Side-chain changes in a minibinder for a Butyrivibrio crossotus putative toxin

The site on this target, the toxin component of a putative toxin-antitoxin system from Butyrivibrio crossotus, posed a problem of mixed chemistry. Its strands and loops placed aromatic and aliphatic side chains close to charged and polar ones, and a helical minibinder had to accommodate both. All structures were modelled, and every gain, loss or tie described here was calculated rather than measured.

Target sequence: MTPEEIIDLAKDFRQCYNTNDAIEVANSIGINVIMRKQNTDDFKAHIVKFDKYTPFICVNENFSPVSRNVLCAHELGHAILHEDTVYNQFDTSTDMIKQKQEYEANLFAVAFLCDEDEFNMPFSQMNNYVLKRILDENIYV

Starting binder: SYLSEEEITAVFYGKFKDHLDELKKMTVDEARSFLLSILQEIAAKYGASEGVVENLLEESIDMWKIMFQ

Backbone model:
């Protein structure tokens, strides 16, 4: 998918469900969200995919509600964009494939959570460093 | 032989995936004992903390229940 297609898809999910709550959207499309309490230095979130089963999004409950939403939005991006990809945390896929998938998930998350007019740059011009900084500024306990 | 927590998680869920057919046939007590034994082997080999082991055990049992109960 192109960056523009990812942005449009994220906006469509936000409009379709009338929310930017990623946990609410995940539940609405049948994705299992599991909350775990762990040291926030040790764990933030991950997605677990078993072939023929619905993905699981696991989120550290000890982050703030705003931060849990940001973390879930990133994992939701993986669930939607990378459903049939080589990205699998059980697989030793190449670093380039992982980097592309992380960029795509971050782009999805920013476009889902934020309004484009909050920034001096279109989402489609943001590299992964910019996208990651936007998301990471909203990750706190 | 140190692995990051992300790498430990990947190794563990790879083993969980490899044993799905066996796990499906277990009781919850059998599944918990089996998954704990795998986590303890991973911790011994790769240096995972007790906290990581406990979190992955509880997380994977929650998944097991959703998948097979």
């Amino acid at each position: 998918m192109t960056p523009e297609e990812i942005i449009d898809l994220a906006k469509d999910f936000r409009q379709c469900y009338n929310t930017n709550d990623a946990i609410e959207v995940a539940n609405s499309i049948g994705i299992n969200v599991i909350m775990r309490k762990q040291n926030t230095d040790d764990f933030k979130a991950h997605i677990v995919k078993f072939d023929k089963y619905t993905p699981f999004i696991c989120v550290n409950e000890n982050f703030s509600p705003v931060s849990r939403n940001v973390l879930c939005a990133h994992e939701l991006g993986h669930a939607i964009l990378h459903e049939d990809t080589v990205y699998n945390q059980f697989d030793t896929s190449t670093d380039m494939i992982k980097q592309k998938q992380e960029y795509e998930a971050n782009l999805f998350a920013v476009a889902f959570l934020c309004d484009e007019d909050e920034f001096n740059m279109p989402f489609s011009q943001m590299n992964n460093y910019v996208l990651k900084r936007i998301l990471d500024e909203n990750i706190y306990v | 032989s140190y692995l990051s927590e992300e790498e430990i998680t990947a190794v563990f869920y790879g083993k969980f995936k490899d044993h799905l057919d066996e796990l499906k046939k277990m009781t919850v007590d059998e599944a918990r004992s089996f998954l704990l034994s795998i986590l303890q082997e991973i911790a011994a080999k790769y240096g995972a903390s007790e906290g990581v082991v406990e979190n992955l055990l509880e997380e994977s049992i929650d998944m097991w229940k959703i998948m097979f109960q």

The starting design, which served as the first lead, met the target through its first and third helices. All mutations were in the binder, and each variant was made from, and compared with, the current lead.

1. Mutating asparagine 55 to aspartate left predicted affinity about the same. Both versions of this third-helix residue packed against and hydrogen-bonded to target Gln38. Asp55 added a backbone hydrogen bond to target Arg36, with no evident benefit, and the starting design remained the current lead.

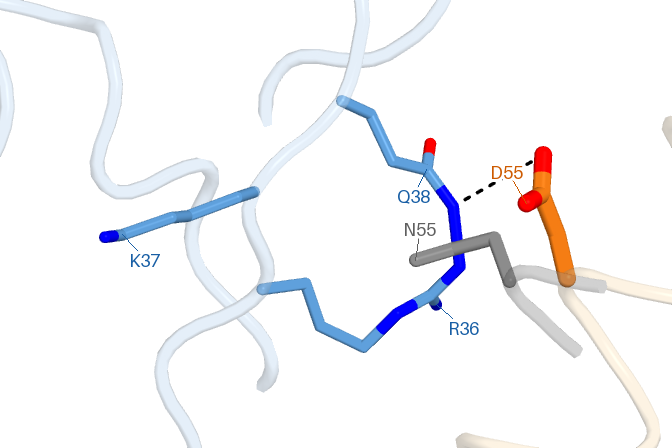
Asparagine 55 to aspartate beside target Arg36, Lys37 and Gln38, with the old side chain in gray, the new one in orange and target residues in blue. Each close-up shows one of several predicted models, with close polar atoms joined by dashes; the text goes by what most predictions agree on, which may be fewer bonds.

2. With glutamate 59 changed to arginine, predicted affinity fell sharply. Glu59, in the third helix, had rested against target Arg36 and Cys58 and hydrogen-bonded to His46. The variant could not be placed reliably, so its contacts were unknown, but a positive charge near target Arg36 was plausibly unfavorable.

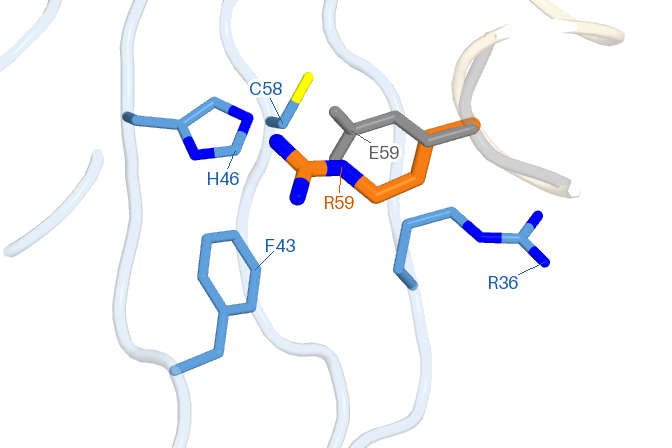
Glutamate 59 to arginine, laid onto the earlier design's pose, with target Arg36, Phe43, His46 and Cys58.

3. The alanine 10 to lysine variant scored level with the current lead and was not kept. This first-helix position still touched target Phe90, but the new charge lay near target Lys98. Binder Leu20 also reached target Phe50, so small gains and costs may have cancelled.

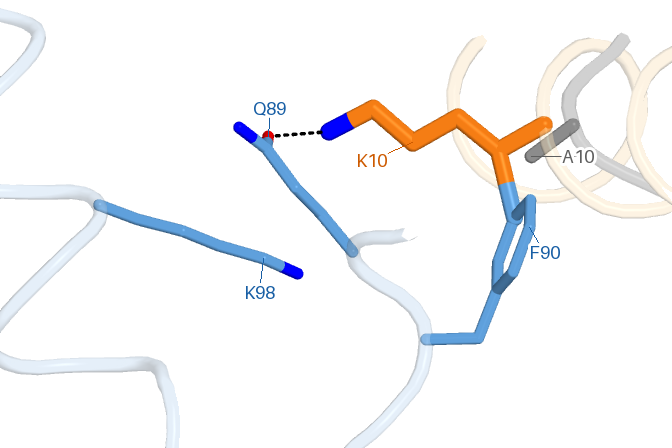
Alanine 10 to lysine, with target Gln89, Phe90 and Lys98.

4. Changing methionine 63 to isoleucine raised predicted affinity, and this variant became the current lead. Met63, in the third helix, had covered target Ile34, Val48, Phe50 and Phe56, and Ile63 kept all but Phe50. The shorter, branched side chain may have seated the binder better on this hydrophobic patch. Consistent with that, binder Thr9 now met target His46, Val11 met target Phe90, and Lys17 formed a salt bridge with target Asp84.

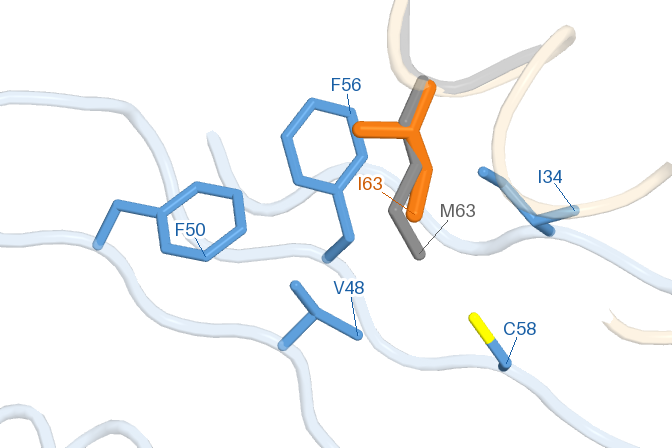
Methionine 63 to isoleucine, with target Ile34, Val48, Phe50, Phe56 and Cys58.

5. Tyrosine 13 to methionine, combined with glutamate 59 to methionine, scored far below the current lead. In the first helix, Met13 preserved the packing on target Val48 and Phe50. Met59 kept target Cys58 but gave up Arg36 and the hydrogen bond to His46, while binder Ile63 lost target Val48. Removing the carboxylate was a likely cause, although the two mutations were not separated.

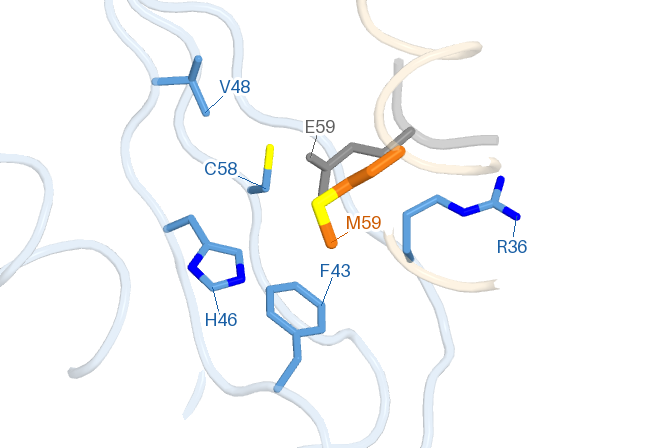
Glutamate 59 to methionine, with target Arg36, Phe43, His46, Val48 and Cys58.

6. When glutamate 7 to isoleucine was paired with methionine 67 to glutamine, predicted affinity fell. Position 7 had no stable target contact in either form. Gln67, near the end of the third helix, retained target Phe50 and Tyr53 but lost Phe56. The binder also shifted, giving up several first-helix contacts and gaining others. A polar amide may have suited the aromatic cluster poorly, but neither mutation was tested alone.

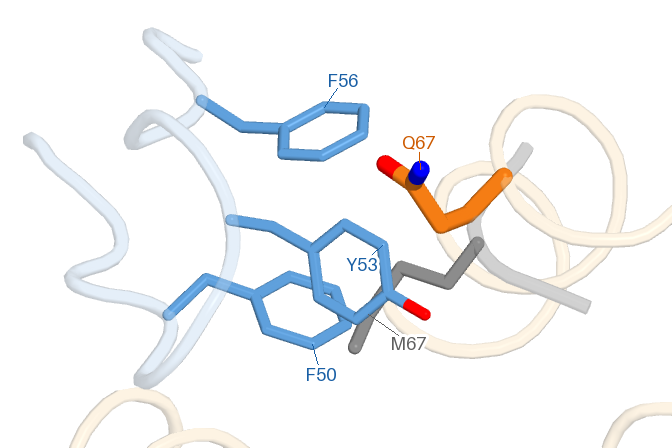
Methionine 67 to glutamine, with target Phe50, Tyr53 and Phe56.

7. Replacing phenylalanine 16 with leucine made little difference to predicted affinity, and the current lead stood. Either side chain packed on target Phe50, suggesting that this first-helix contact did not require a ring. Elsewhere, the binder gained packing through Ala10 and Leu20 but lost its salt bridge to target Asp84.

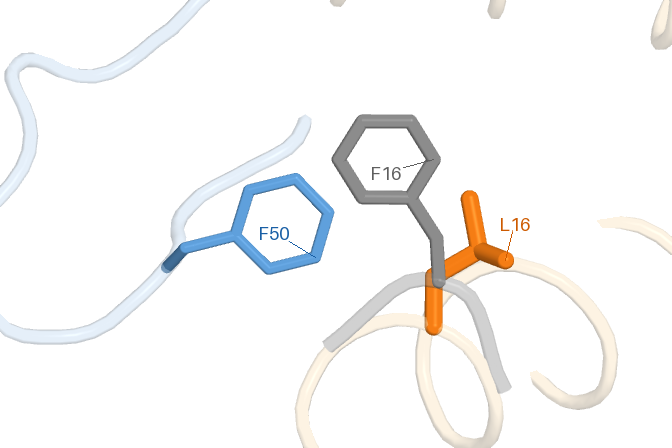
Phenylalanine 16 to leucine, with target Phe50.

8. Glycine 51 to lysine scored about even with the current lead and was set aside. Gly51, in the third helix, had only grazed target Gln38, whereas Lys51 formed a salt bridge with target Asp42. The binder's lost contacts with target His46 and Asp84 may have offset this new ion pair.

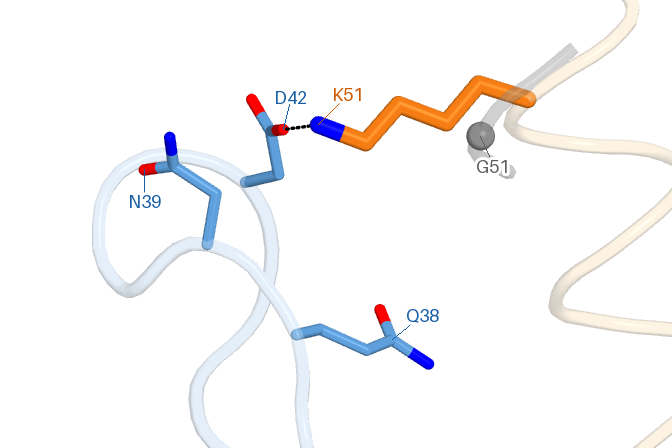
Glycine 51 to lysine, with target Gln38, Asn39 and Asp42.

9. With glutamate 5 to leucine and threonine 9 to valine together, predicted affinity rose, and both mutations passed into the current lead. These first-helix positions kept their partners: target Asp42 and Phe43 for position 5, and target His46 for position 9. Leu5 removed a negative charge beside Asp42 and offered Phe43 a nonpolar surface, while Val9 replaced a hydroxyl with a methyl. Either change could have contributed.

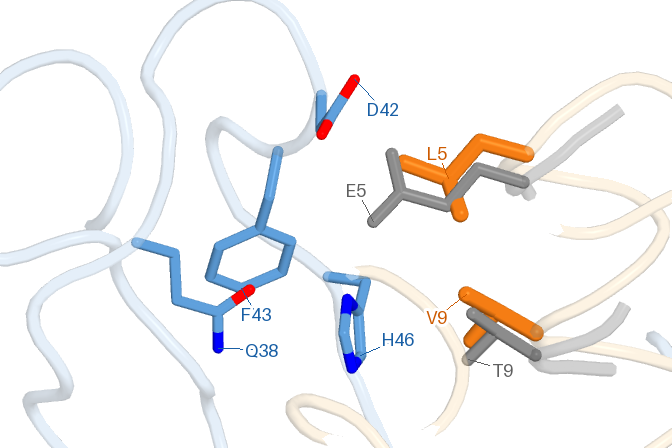
Glutamate 5 to leucine and threonine 9 to valine, with target Gln38, Asp42, Phe43 and His46.

10. Glutamate 7 to valine with alanine 10 to leucine brought a large fall in predicted affinity. Glu7 had by then been packing on target Phe90, a contact Val7 did not maintain. Leu10 reached target Tyr87 and Phe90, where alanine had only skimmed the nearby residues. The binder also lost contacts with target Asp84 and Tyr53. The added hydrophobic bulk evidently did not compensate, though the responsible mutation was unclear.

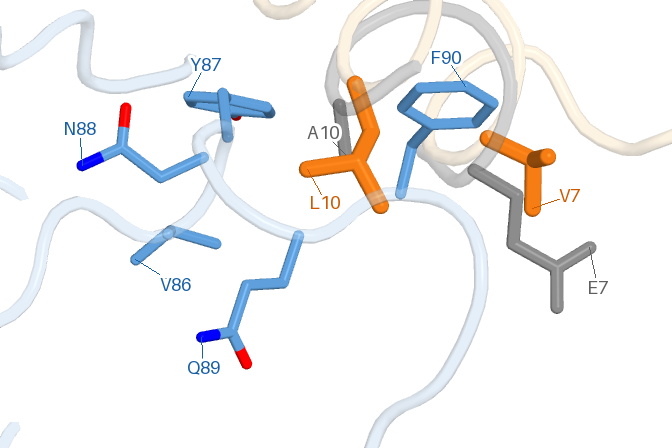
Alanine 10 to leucine and glutamate 7 to valine, with target Val86, Tyr87, Asn88, Gln89 and Phe90.

11. The isoleucine 63 to leucine variant scored below the current lead. Leu63 held target Val48 and Phe56 but lost Ile34, and packing on target Phe43, Phe90 and Tyr53 was reduced elsewhere. Because the two side chains are isomers, the result pointed to shape, probably the branch close to the backbone in isoleucine.

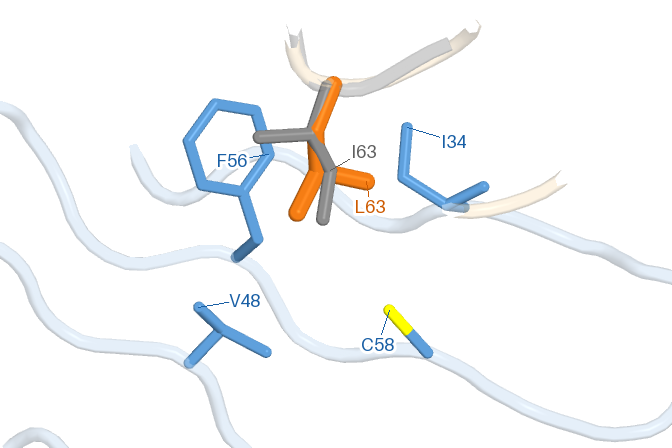
Isoleucine 63 to leucine, with target Ile34, Val48, Phe56 and Cys58.

12. Asparagine 55 to aspartate was tried again, and this time predicted affinity rose, giving a new current lead. Asn55 had only packed on target Gln38. Asp55 added packing on target Phe43 and a hydrogen bond to the backbone of Asn39, despite the like charge of nearby Asp42. Binder Glu59 also gained a hydrogen bond to target Gln38. The contrast with variant 1 suggested that the benefit depended on the mutations adopted in between.

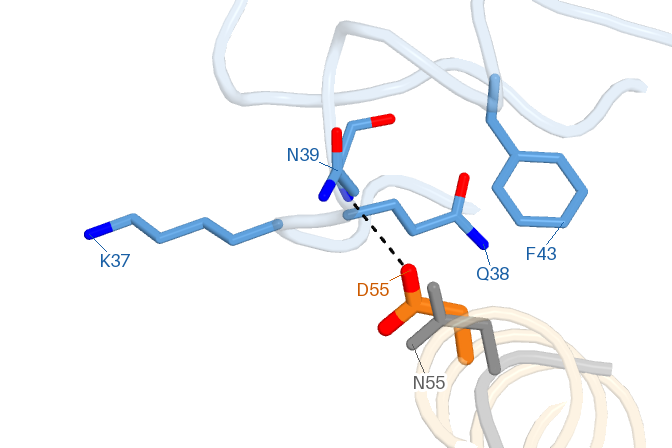
Asparagine 55 to aspartate, with target Lys37, Gln38, Asn39 and Phe43.

13. Mutating isoleucine 63 to tryptophan lowered predicted affinity steeply. Trp63 kept target Phe50 and Phe56 and reached Ile34, but lost Val48. Binder Ile66 and Met67 both came away from target Phe56, so the large ring probably disrupted its neighbors' packing.

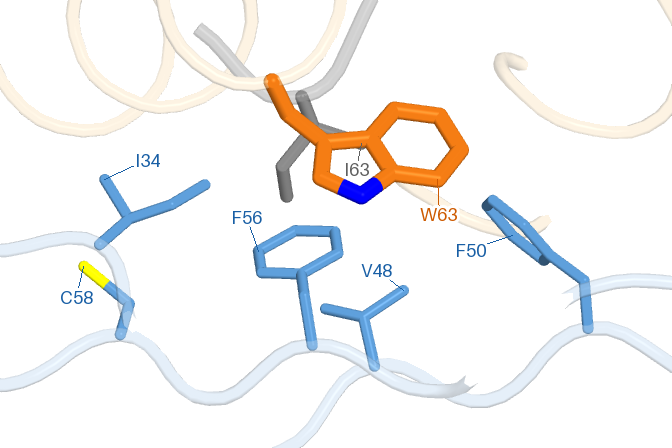
Isoleucine 63 to tryptophan, with target Ile34, Val48, Phe50, Phe56 and Cys58.

14. Leucine 5 to aspartate scored well below the current lead, by a wide margin. Packing on target Asp42 and Phe43 gave way to a close approach of like charges with Asp42. Binder Val52 lost both of those target residues, and Asp55 lost its hydrogen bond to target Asn39. Repulsion and reduced nonpolar contact probably loosened the binder from this loop.

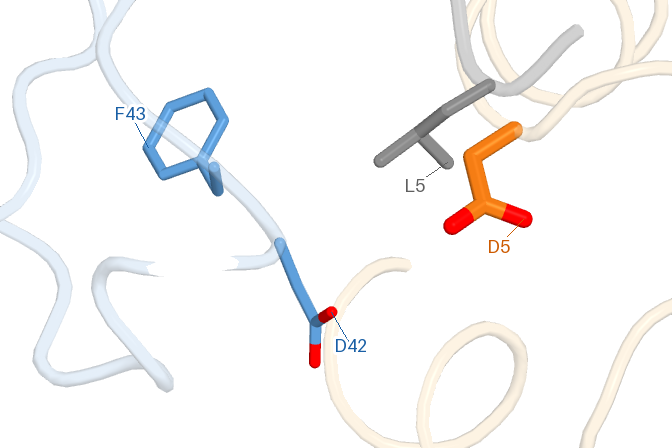
Leucine 5 to aspartate, with target Asp42 and Phe43.

15. With leucine 5 to glutamate and glycine 14 to serine, predicted affinity again fell heavily. Glu5 only brushed target Asp42 and missed Phe43, while position 14 had no lasting target contact before or after. Binder Val52 and Asp55 suffered the same losses as in variant 14. That parallel implicated the acid at position 5, without excluding an effect of Ser14.

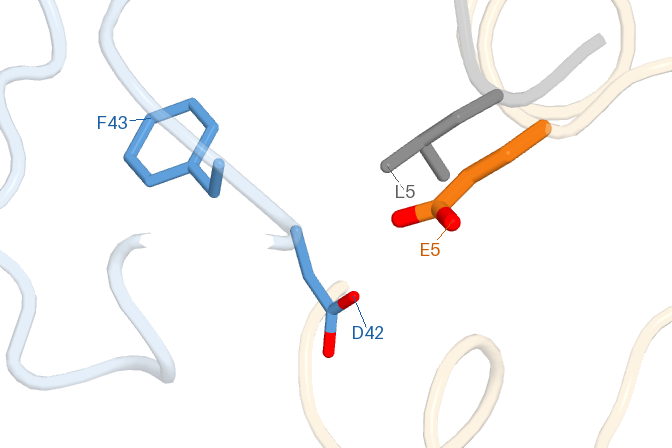
Leucine 5 to glutamate, with target Asp42 and Phe43.

16. Glutamate 7 to glutamine, together with glutamate 59 to arginine, scored far below the current lead. Gln7 lost target Phe90. Arg59 still hydrogen-bonded to target Gln38 and His46, but left Cys58 and leaned on Phe43, which binder Leu5 and Val52 no longer touched. Although Gln7 may have contributed, the result agreed with variants 2 and 5 in suggesting that position 59 needed glutamate's charge or shape as well as hydrogen bonds.

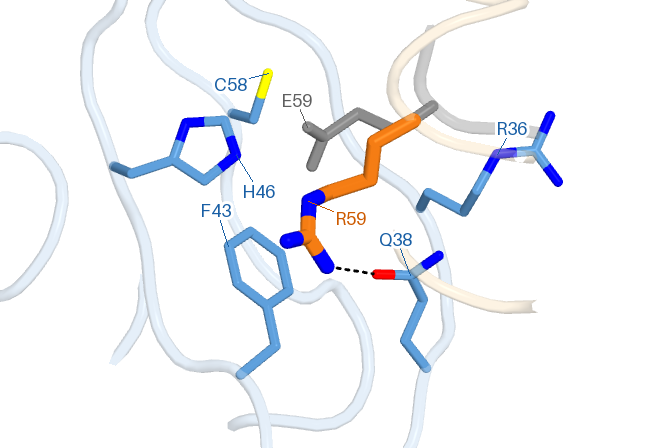
Glutamate 59 to arginine, with target Arg36, Gln38, Phe43, His46 and Cys58.

The best design was variant 12, which carried Leu5, Val9, Asp55 and Ile63. It scored far above the starting design, and its interface was modelled with confidence.

Final binder: SYLSLEEIVAVFYGKFKDHLDELKKMTVDEARSFLLSILQEIAAKYGASEGVVEDLLEESIDIWKIMFQ

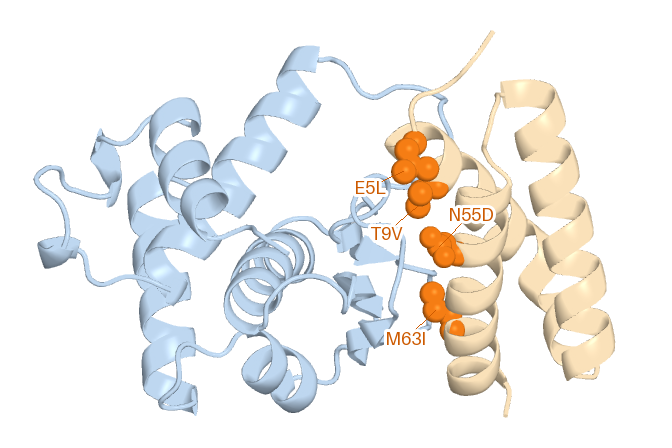
The whole final complex, with the target in pale blue, the binder in pale orange and side chains that differ from the start as orange spheres.

Overall, the predictions favored a closely fitted hydrophobic core with selected acidic residues beside it. On target Val48, Phe50 and Phe56, binder position 63 did best with isoleucine, ahead of methionine, leucine and tryptophan. Binder Tyr13, Phe16, Ile66, Met67 and Phe68 completed the cover of this patch and target Tyr53, with leucine tolerated at position 16. Nonpolar Leu5 was preferred against target Asp42 and Phe43, accompanied by Val9 on target His46.

Among polar positions, the predictions favored Glu59, hydrogen-bonded to target Gln38 and His46, and, in the later background, Asp55 against the target Asn39 backbone. Binder Glu6, Lys17 and Asp62 formed salt bridges with target Lys98, Asp51 and Arg36, respectively, but were never varied. The calculations argued against an acid at position 5, arginine at 59 and a bulky ring at 63. Replacing Glu7 or Met67 also looked unfavorable, though only in paired mutations, and added lysines at 10 or 51 brought no predicted gain.